The target is the head-tail adaptor protein from Ahrensia.

Target sequence: MMKPLYLDAGAFRDLLSMEQNDQIEDGYGGYVDDWSPVSQNWARIVPARADFSVRAEVNEANYTHIIDLRQPVAADVSMRFVAGGDTRHFTILAVYDPDETGRYLRCICRKEGESA

Starting minibinder sequence: PSPKDIAFEKAQKIKDSESVSKEELRDALIALIDYVDELDKEGASFENIQPNLTAENLKAMIQKEVDILDEIKSEEELQEDIQIFLLLYELLQQ

Co-folded model of the target and the binder:
Amino acid sequence: MMKPLYLDAGAFRDLLSMEQNDQIEDGYGGYVDDWSPVSQNWARIVPARADFSVRAEVNEANYTHIIDLRQPVAADVSMRFVAGGDTRHFTILAVYDPDETGRYLRCICRKEGESA
Amino acid sequence: PSPKDIAFEKAQKIKDSESVSKEELRDALIALIDYVDELDKEGASFENIQPNLTAENLKAMIQKEVDILDEIKSEEELQEDIQIFLLLYELLQQ
Repeated sequence: MMKPLYLDAGAFRDLLSMEQNDQIEDGYGGYVDDWSPVSQNWARIVPARADFSVRAEVNEANYTHIIDLRQPVAADVSMRFVAGGDTRHFTILAVYDPDETGRYLRCICRKEGESA
Repeated sequence: PSPKDIAFEKAQKIKDSESVSKEELRDALIALIDYVDELDKEGASFENIQPNLTAENLKAMIQKEVDILDEIKSEEELQEDIQIFLLLYELLQQ
């Protein structure tokens, strides 16, 4: 049995918009992105560090941030986060339940315009 | 008392308390939903919290915190929800 993860109560202080991509035909046989909000979620945002537990779960990806959400939330790698009050976007690279308790969803993210 | 007045009273009681029960937090969160609804009917915008945030989305976000209460088993989990309530209340005062 995995030990439950207890995060600092004040850590979930960022409001993020989760968006999905409803690709739209461009009239020329291709597609353009059409991002729309699905939900707003309080999030714990932690910049990436050299951390053995996270690196073991992310395959050499250029992640920049760990974004933890409180469940229920249906996040997946096809979605992104947008920070409230600015245009910064976080691409979701991987999603998993970090302690398998159903309380949290951990998203391994890359902030657009940055590299790990 | 108005939804705004009720939310204020609940927020002050939670801020002043050394311990907060699930029932007290549930009542406070529901009061916040009612306050958002009142603000929406008065034509308030929530753009200061997040671009394109609608009252409907904001109420749904608060309802999620209400629904989570039934699944909380520890004081740490309860404190997370308390802090989210307090943060949201302060954002609504701006």

All structures and outcomes described here come from computation, not from experiment.

The first variant changes binder Leu91 to Met in helix 4, where the leucine rests against the target's Trp42. Its affinity is estimated to be higher than that of the starting design. Methionine keeps the tryptophan contact, while binder Ile84 loses touch with target Arg70. The flexible thioether side chain may fit the indole ring better, and this variant becomes the working design.

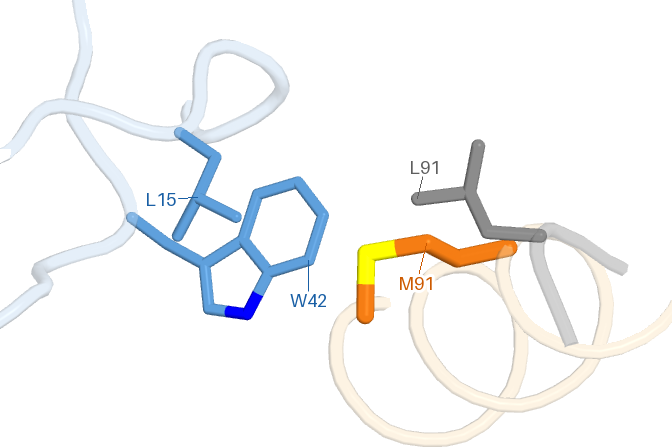
Leu91 to Met beside target Leu15 and Trp42, with the old side chain gray, the new one orange and target residues blue. Here and below, any dashes link polar atoms that lie close in one sampled model; the text counts only contacts that most of the models share.

One helical turn away, binder Leu87 lies against target Arg13 and Trp42. With Leu87 to Met, the modelled complex seems far more loosely bound than with the working design. No reliable binding geometry emerges, and leucine stays. This site may depend on leucine's particular branched shape as well as its hydrophobicity.

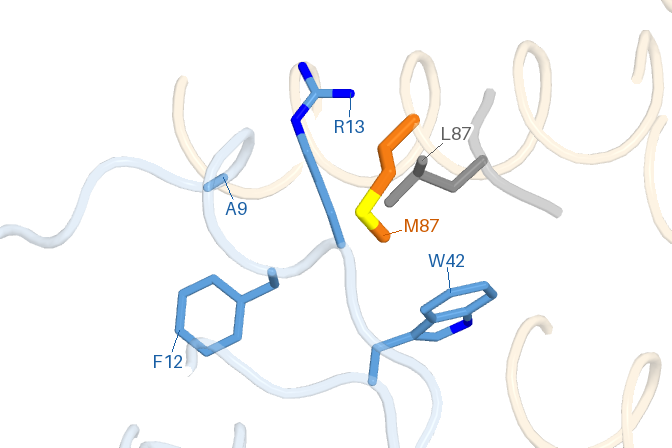
Leu87 to Met, with target Ala9, Phe12, Arg13 and Trp42.

The next variant combines Glu76 to Tyr, Glu77 to Asp, Gln83 to Arg and Leu87 to Ile in helix 4. The original residues touch target Tyr6, Arg103, Ala9, and Arg13 with Trp42, respectively. The set is a large predicted loss for binding and is dropped. The binder cannot be placed with confidence; altered branching at position 87 could contribute, but no change is isolated.

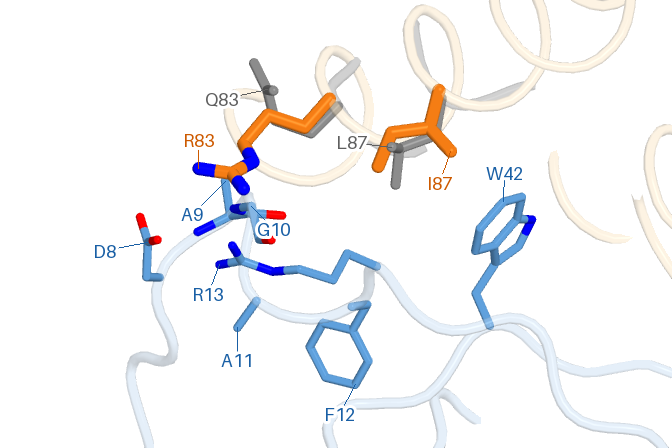
Gln83 to Arg and Leu87 to Ile overlaid on the earlier pose, near target Ala9, Arg13 and Trp42.

Ile68 to Met alters a helix 3 residue that only grazes target Arg70 and Gln71. The variant's estimated affinity is much lower than that of the working design. Its position on the target is uncertain, and isoleucine is retained. The original contacts are too slight to explain so large an effect.

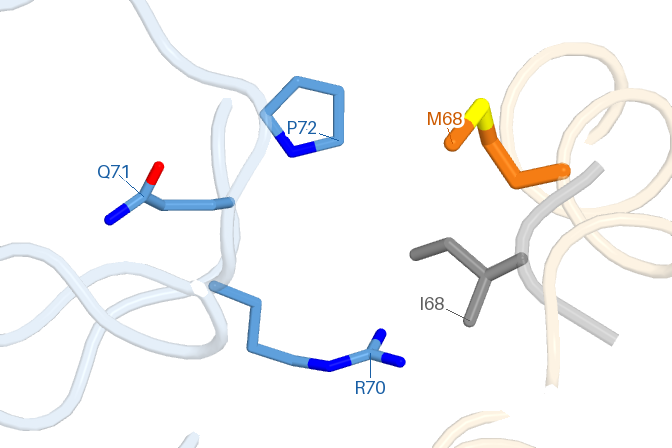
Ile68 to Met, with target Arg70, Gln71 and Pro72.

Asn57 to Asp in helix 3 comes with Asp81 to Gln, Ile84 to Ser and Met91 to Leu in helix 4. Beforehand, Asn57 touches target Gln40, Asp81 forms a salt bridge with target Arg70, and Ile84 and Met91 meet target Trp42. The predicted complex seems much more loosely bound, and the changes are discarded. No dependable pose is found. Removing both an ion pair and nonpolar surface is a plausible cause.

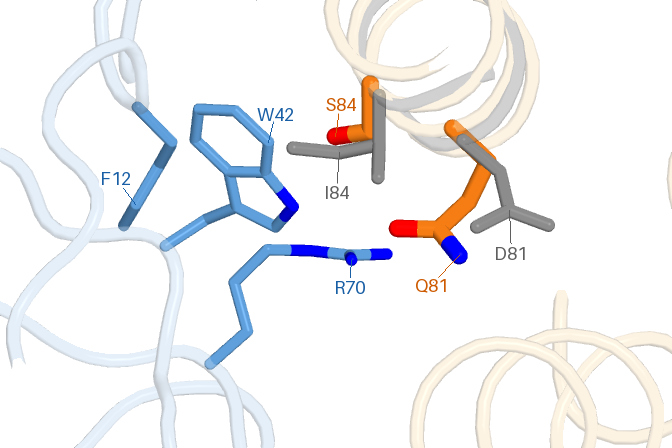
Ile84 to Ser and Asp81 to Gln overlaid on the earlier pose, near target Phe12, Trp42 and Arg70.

Binder Pro51, in a loop, lightly brushes target Gly84 and Gly85. Pro51 to Val is a predicted gain for binding and is carried forward. Valine settles against the target strand bearing Leu15, Leu16 and Ser17, while binder Gln50 gains main-chain hydrogen bonds to both glycines. Releasing proline's ring constraint may let the loop fit more closely. This apparently outweighs the lost contacts of binder Glu76 with target Tyr6 and binder Met91 with target Trp42.

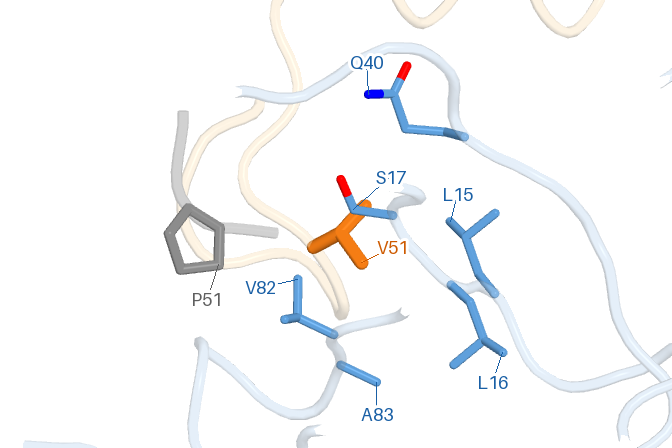
Pro51 to Val, with the old binder overlaid on the new pose, near target Leu15, Leu16, Ser17 and Gln40.

Ile84 to Arg replaces a helix 4 side chain that leans on target Trp42. This variant's affinity is estimated to be far below the working design's, so isoleucine remains. There is no trustworthy pose to inspect, but a long cation probably suits neither the close nonpolar packing nor the nearby positive charge of target Arg70.

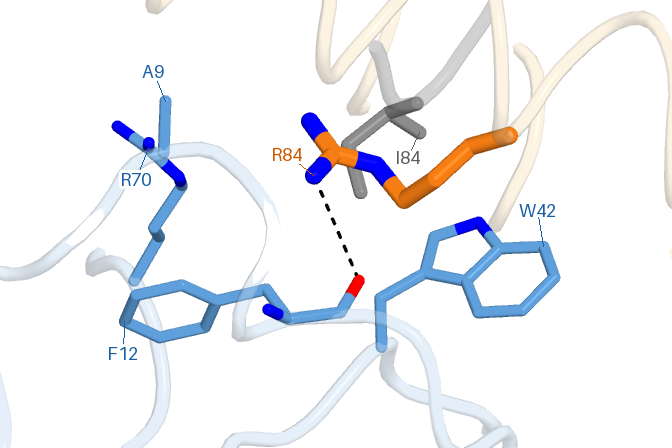
Ile84 to Arg, with target Ala9, Phe12, Trp42 and Arg70.

Binder Asn52 is a loop residue with no persistent target contact. With Asn52 to Pro, the modelled complex seems more tightly bound, and the change is kept. Proline makes no lasting contact here either, but binder Leu53 now meets target Leu15, and binder Asn57 hydrogen-bonds to target Gln40. The benefit is probably indirect, with a stiffer loop positioning its neighbours.

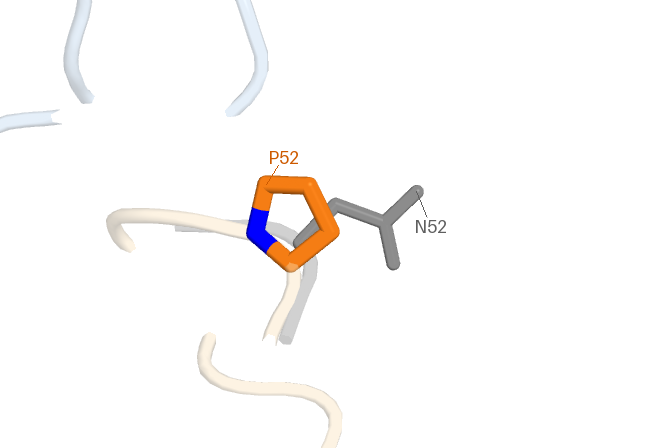
Asn52 to Pro, with no target residue close enough to draw.

Lys73 to Glu reverses the charge of a binder loop residue that does not steadily engage the target. The change is predicted to be roughly binding-neutral and is not adopted. Glutamate also stays clear of the target, which probably explains the indifference.

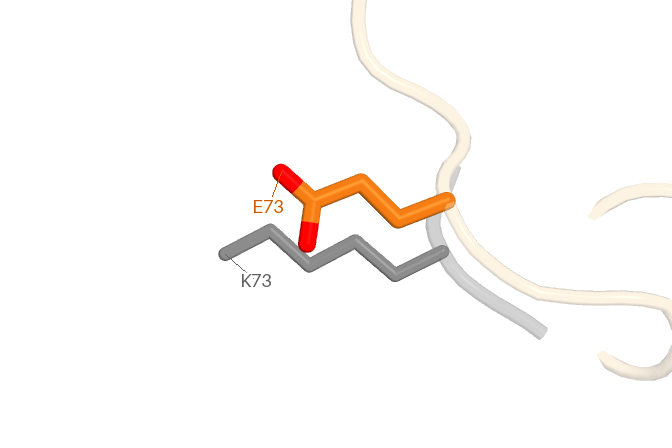
Lys73 to Glu, with no target residue within drawing range.

Leu87 to Tyr puts an aromatic ring where the binder's leucine meets target Arg13 and Trp42. The variant's computed affinity is much lower than that of the working design, and it is set aside. No convincing arrangement of the complex emerges. Since both flexible methionine and bulky tyrosine fare poorly, a close steric match to leucine seems likely.

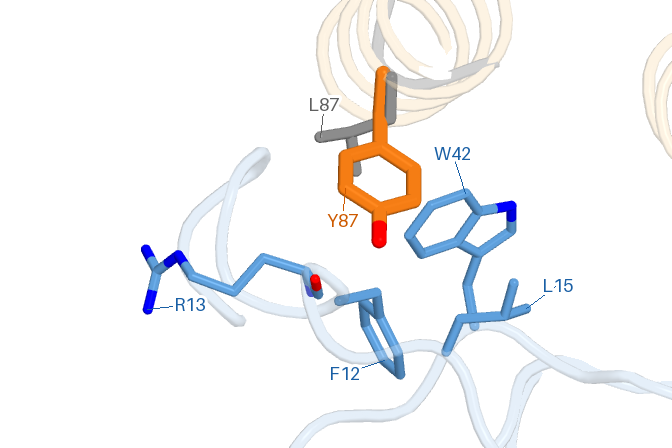
Leu87 to Tyr overlaid on the earlier pose, near target Phe12, Arg13, Leu15 and Trp42.

Another variant joins Ile33 to Met in helix 2, Ile49 to Pro and Lys73 to Glu in loops, and Glu77 to Lys in helix 4. Ile33 and Lys73 have no regular target partner, Ile49 shares a backbone hydrogen bond with target Gly85, and Glu77 forms a salt bridge with target Arg103. The predicted complex seems more tightly bound, and all four changes enter the working design.

Pro49 preserves the backbone bond, binder Gln50 gains a hydrogen bond to the backbone of target Gly84, and binder Val51 reaches target Gln40. Binder Leu53 and Met61 lose contact with target Leu15. Lys77 still touches target Arg103, but forfeits the salt bridge and sits near the like charge of target Arg70. Loop stiffening might offset this apparent electrostatic cost, though no single change can be credited.

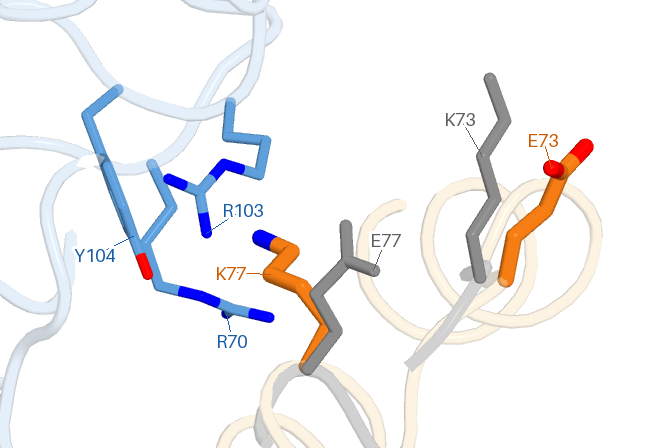
Glu77 to Lys and Lys73 to Glu, with target Arg70, Arg103 and Tyr104.

Leu53 to Asn in a loop and Asn57 to Gln in helix 3 accompany Gln79 to Glu and Ile84 to Tyr in helix 4. Leu53 skims target Gln40, to which Asn57 hydrogen-bonds; Gln79 grazes target Ala9; and Ile84 nestles among target Phe12, Trp42 and Arg70. The combination is a large computed loss for binding and is not retained. Its pose is unresolved. Tyrosine may crowd the isoleucine site, and the longer amide at position 57 may miss its partner.

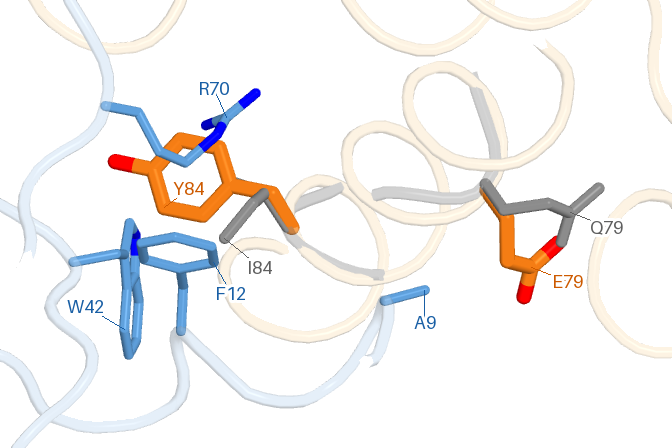
Ile84 to Tyr and Gln79 to Glu overlaid on the earlier pose, near target Ala9, Phe12, Trp42 and Arg70.

Glu65 to Gln in helix 3 is combined with Glu80 to Arg, Leu87 to Met and Leu88 to Val in helix 4. Both glutamates pair with target Arg70, Glu80 also hydrogen-bonds to target Tyr104, and both leucines touch target Trp42. Affinity is estimated to be far lower than that of the working design, which stands. No reliable pose results. Lost charge pairing probably hurts, but Leu87 to Met was already very costly alone.

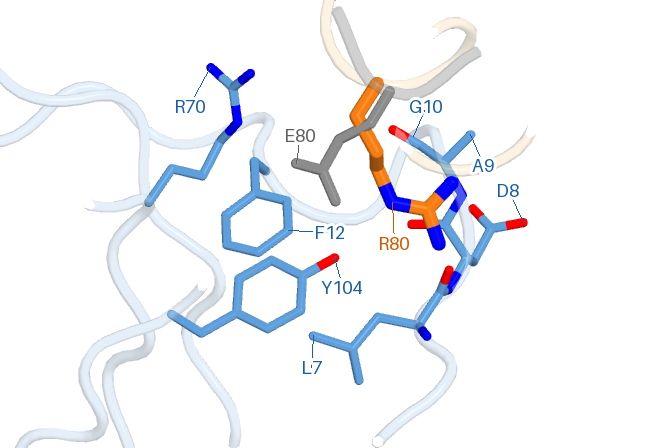
Glu80 to Arg overlaid on the earlier pose, near target Ala9, Phe12, Arg70 and Tyr104.

The next variant carries Lys64 to Ala, Glu73 to Val, Gln83 to Ala and Ile84 to Leu. Lys64, in helix 3, hydrogen-bonds to the backbone of target Arg70 and Pro72, while Glu73 has no steady target partner. Gln83 lies on target Ala9 and Gly10, and Ile84 on target Phe12, Trp42 and Arg70. With these changes, the modelled complex seems much more loosely bound, and none is kept. The binding geometry is uncertain, perhaps because the alanines remove contacts while leucine reshapes the nonpolar face.

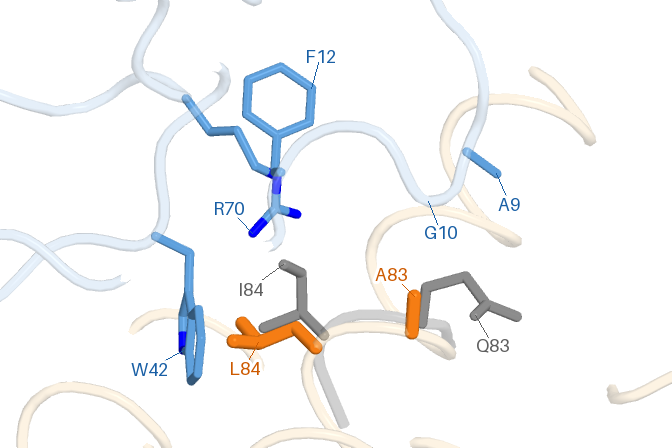
Ile84 to Leu and Gln83 to Ala overlaid on the earlier pose, near target Ala9, Gly10, Phe12, Trp42 and Arg70.

Leu88 to Val, now alone, shortens a helix 4 residue lying against target Trp42. It is a predicted loss for binding, so leucine stays. Valine still touches the tryptophan, binder Leu53 regains target Leu15, and binder Glu80 shifts its packing from target Arg70 to Ala9. Valine probably covers the indole less fully, and it is also a poorer helix former.

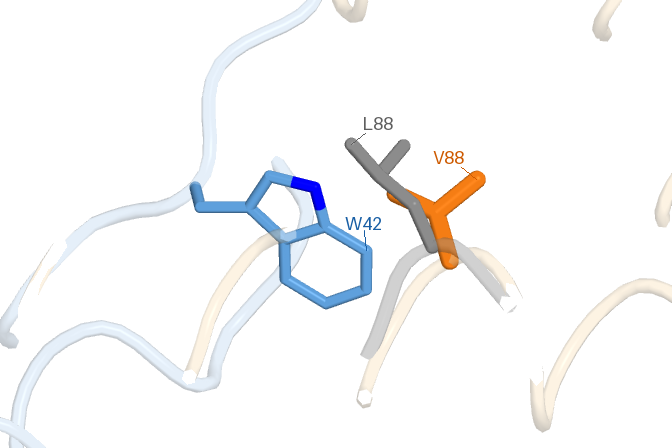
Leu88 to Val beside target Trp42.

Leu88 to Arg places a charge at the same contact with target Trp42. The variant's affinity is estimated to be much lower than that of the working design, and it is rejected. Unlike the valine variant, it has no credible pose, suggesting that this site tolerates a smaller hydrophobic group better than a long, charged one.

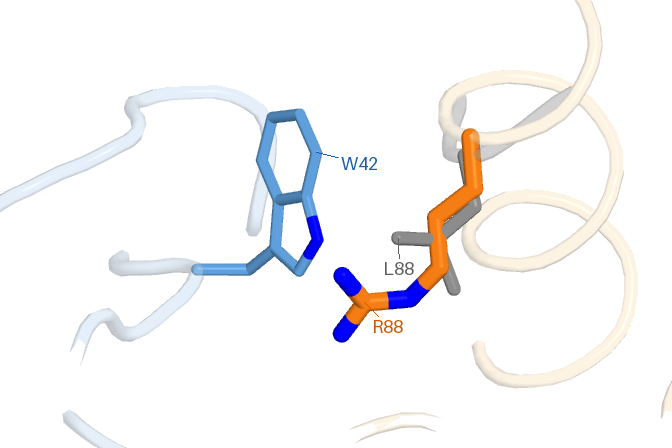
Leu88 to Arg overlaid on the earlier pose, beside target Trp42.

The best design overall carries Ile33 to Met, Ile49 to Pro, Pro51 to Val, Asn52 to Pro, Lys73 to Glu, Glu77 to Lys and Leu91 to Met. It is predicted to bind far better than the starting design, through a confidently modelled interface.

Final sequence: PSPKDIAFEKAQKIKDSESVSKEELRDALIALMDYVDELDKEGASFENPQVPLTAENLKAMIQKEVDILDEIESEEKLQEDIQIFLLLYEMLQQ

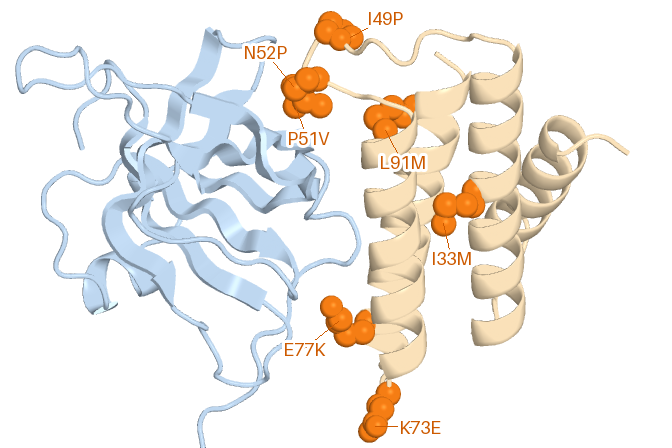
The final complex, with the target pale blue, the binder pale orange and side chains that differ from the start as orange spheres.

The predictions favor a closely fitted nonpolar face around target Trp42, built from binder Met61, Ile84, Leu87, Leu88 and Met91. Around it, the best model pairs target Arg70 with the binder's acidic Glu65, Glu80 and Asp81, while binder Lys64 hydrogen-bonds to the target backbone and binder Asn57 to target Gln40. These polar residues are changed only in combinations, so their individual worth is inferred.

The predictions also favor a binder loop that sets a small hydrophobic residue, Val51, against target Leu15 to Ser17, has proline at position 52, and hydrogen-bonds to the backbone of target Gly84 and Gly85. They disfavor arginine at binder position 84 or 88, valine at 88, methionine or tyrosine at 87, and methionine at 68. Against this target, even an exchange of one hydrophobic side chain for another can carry a large predicted cost.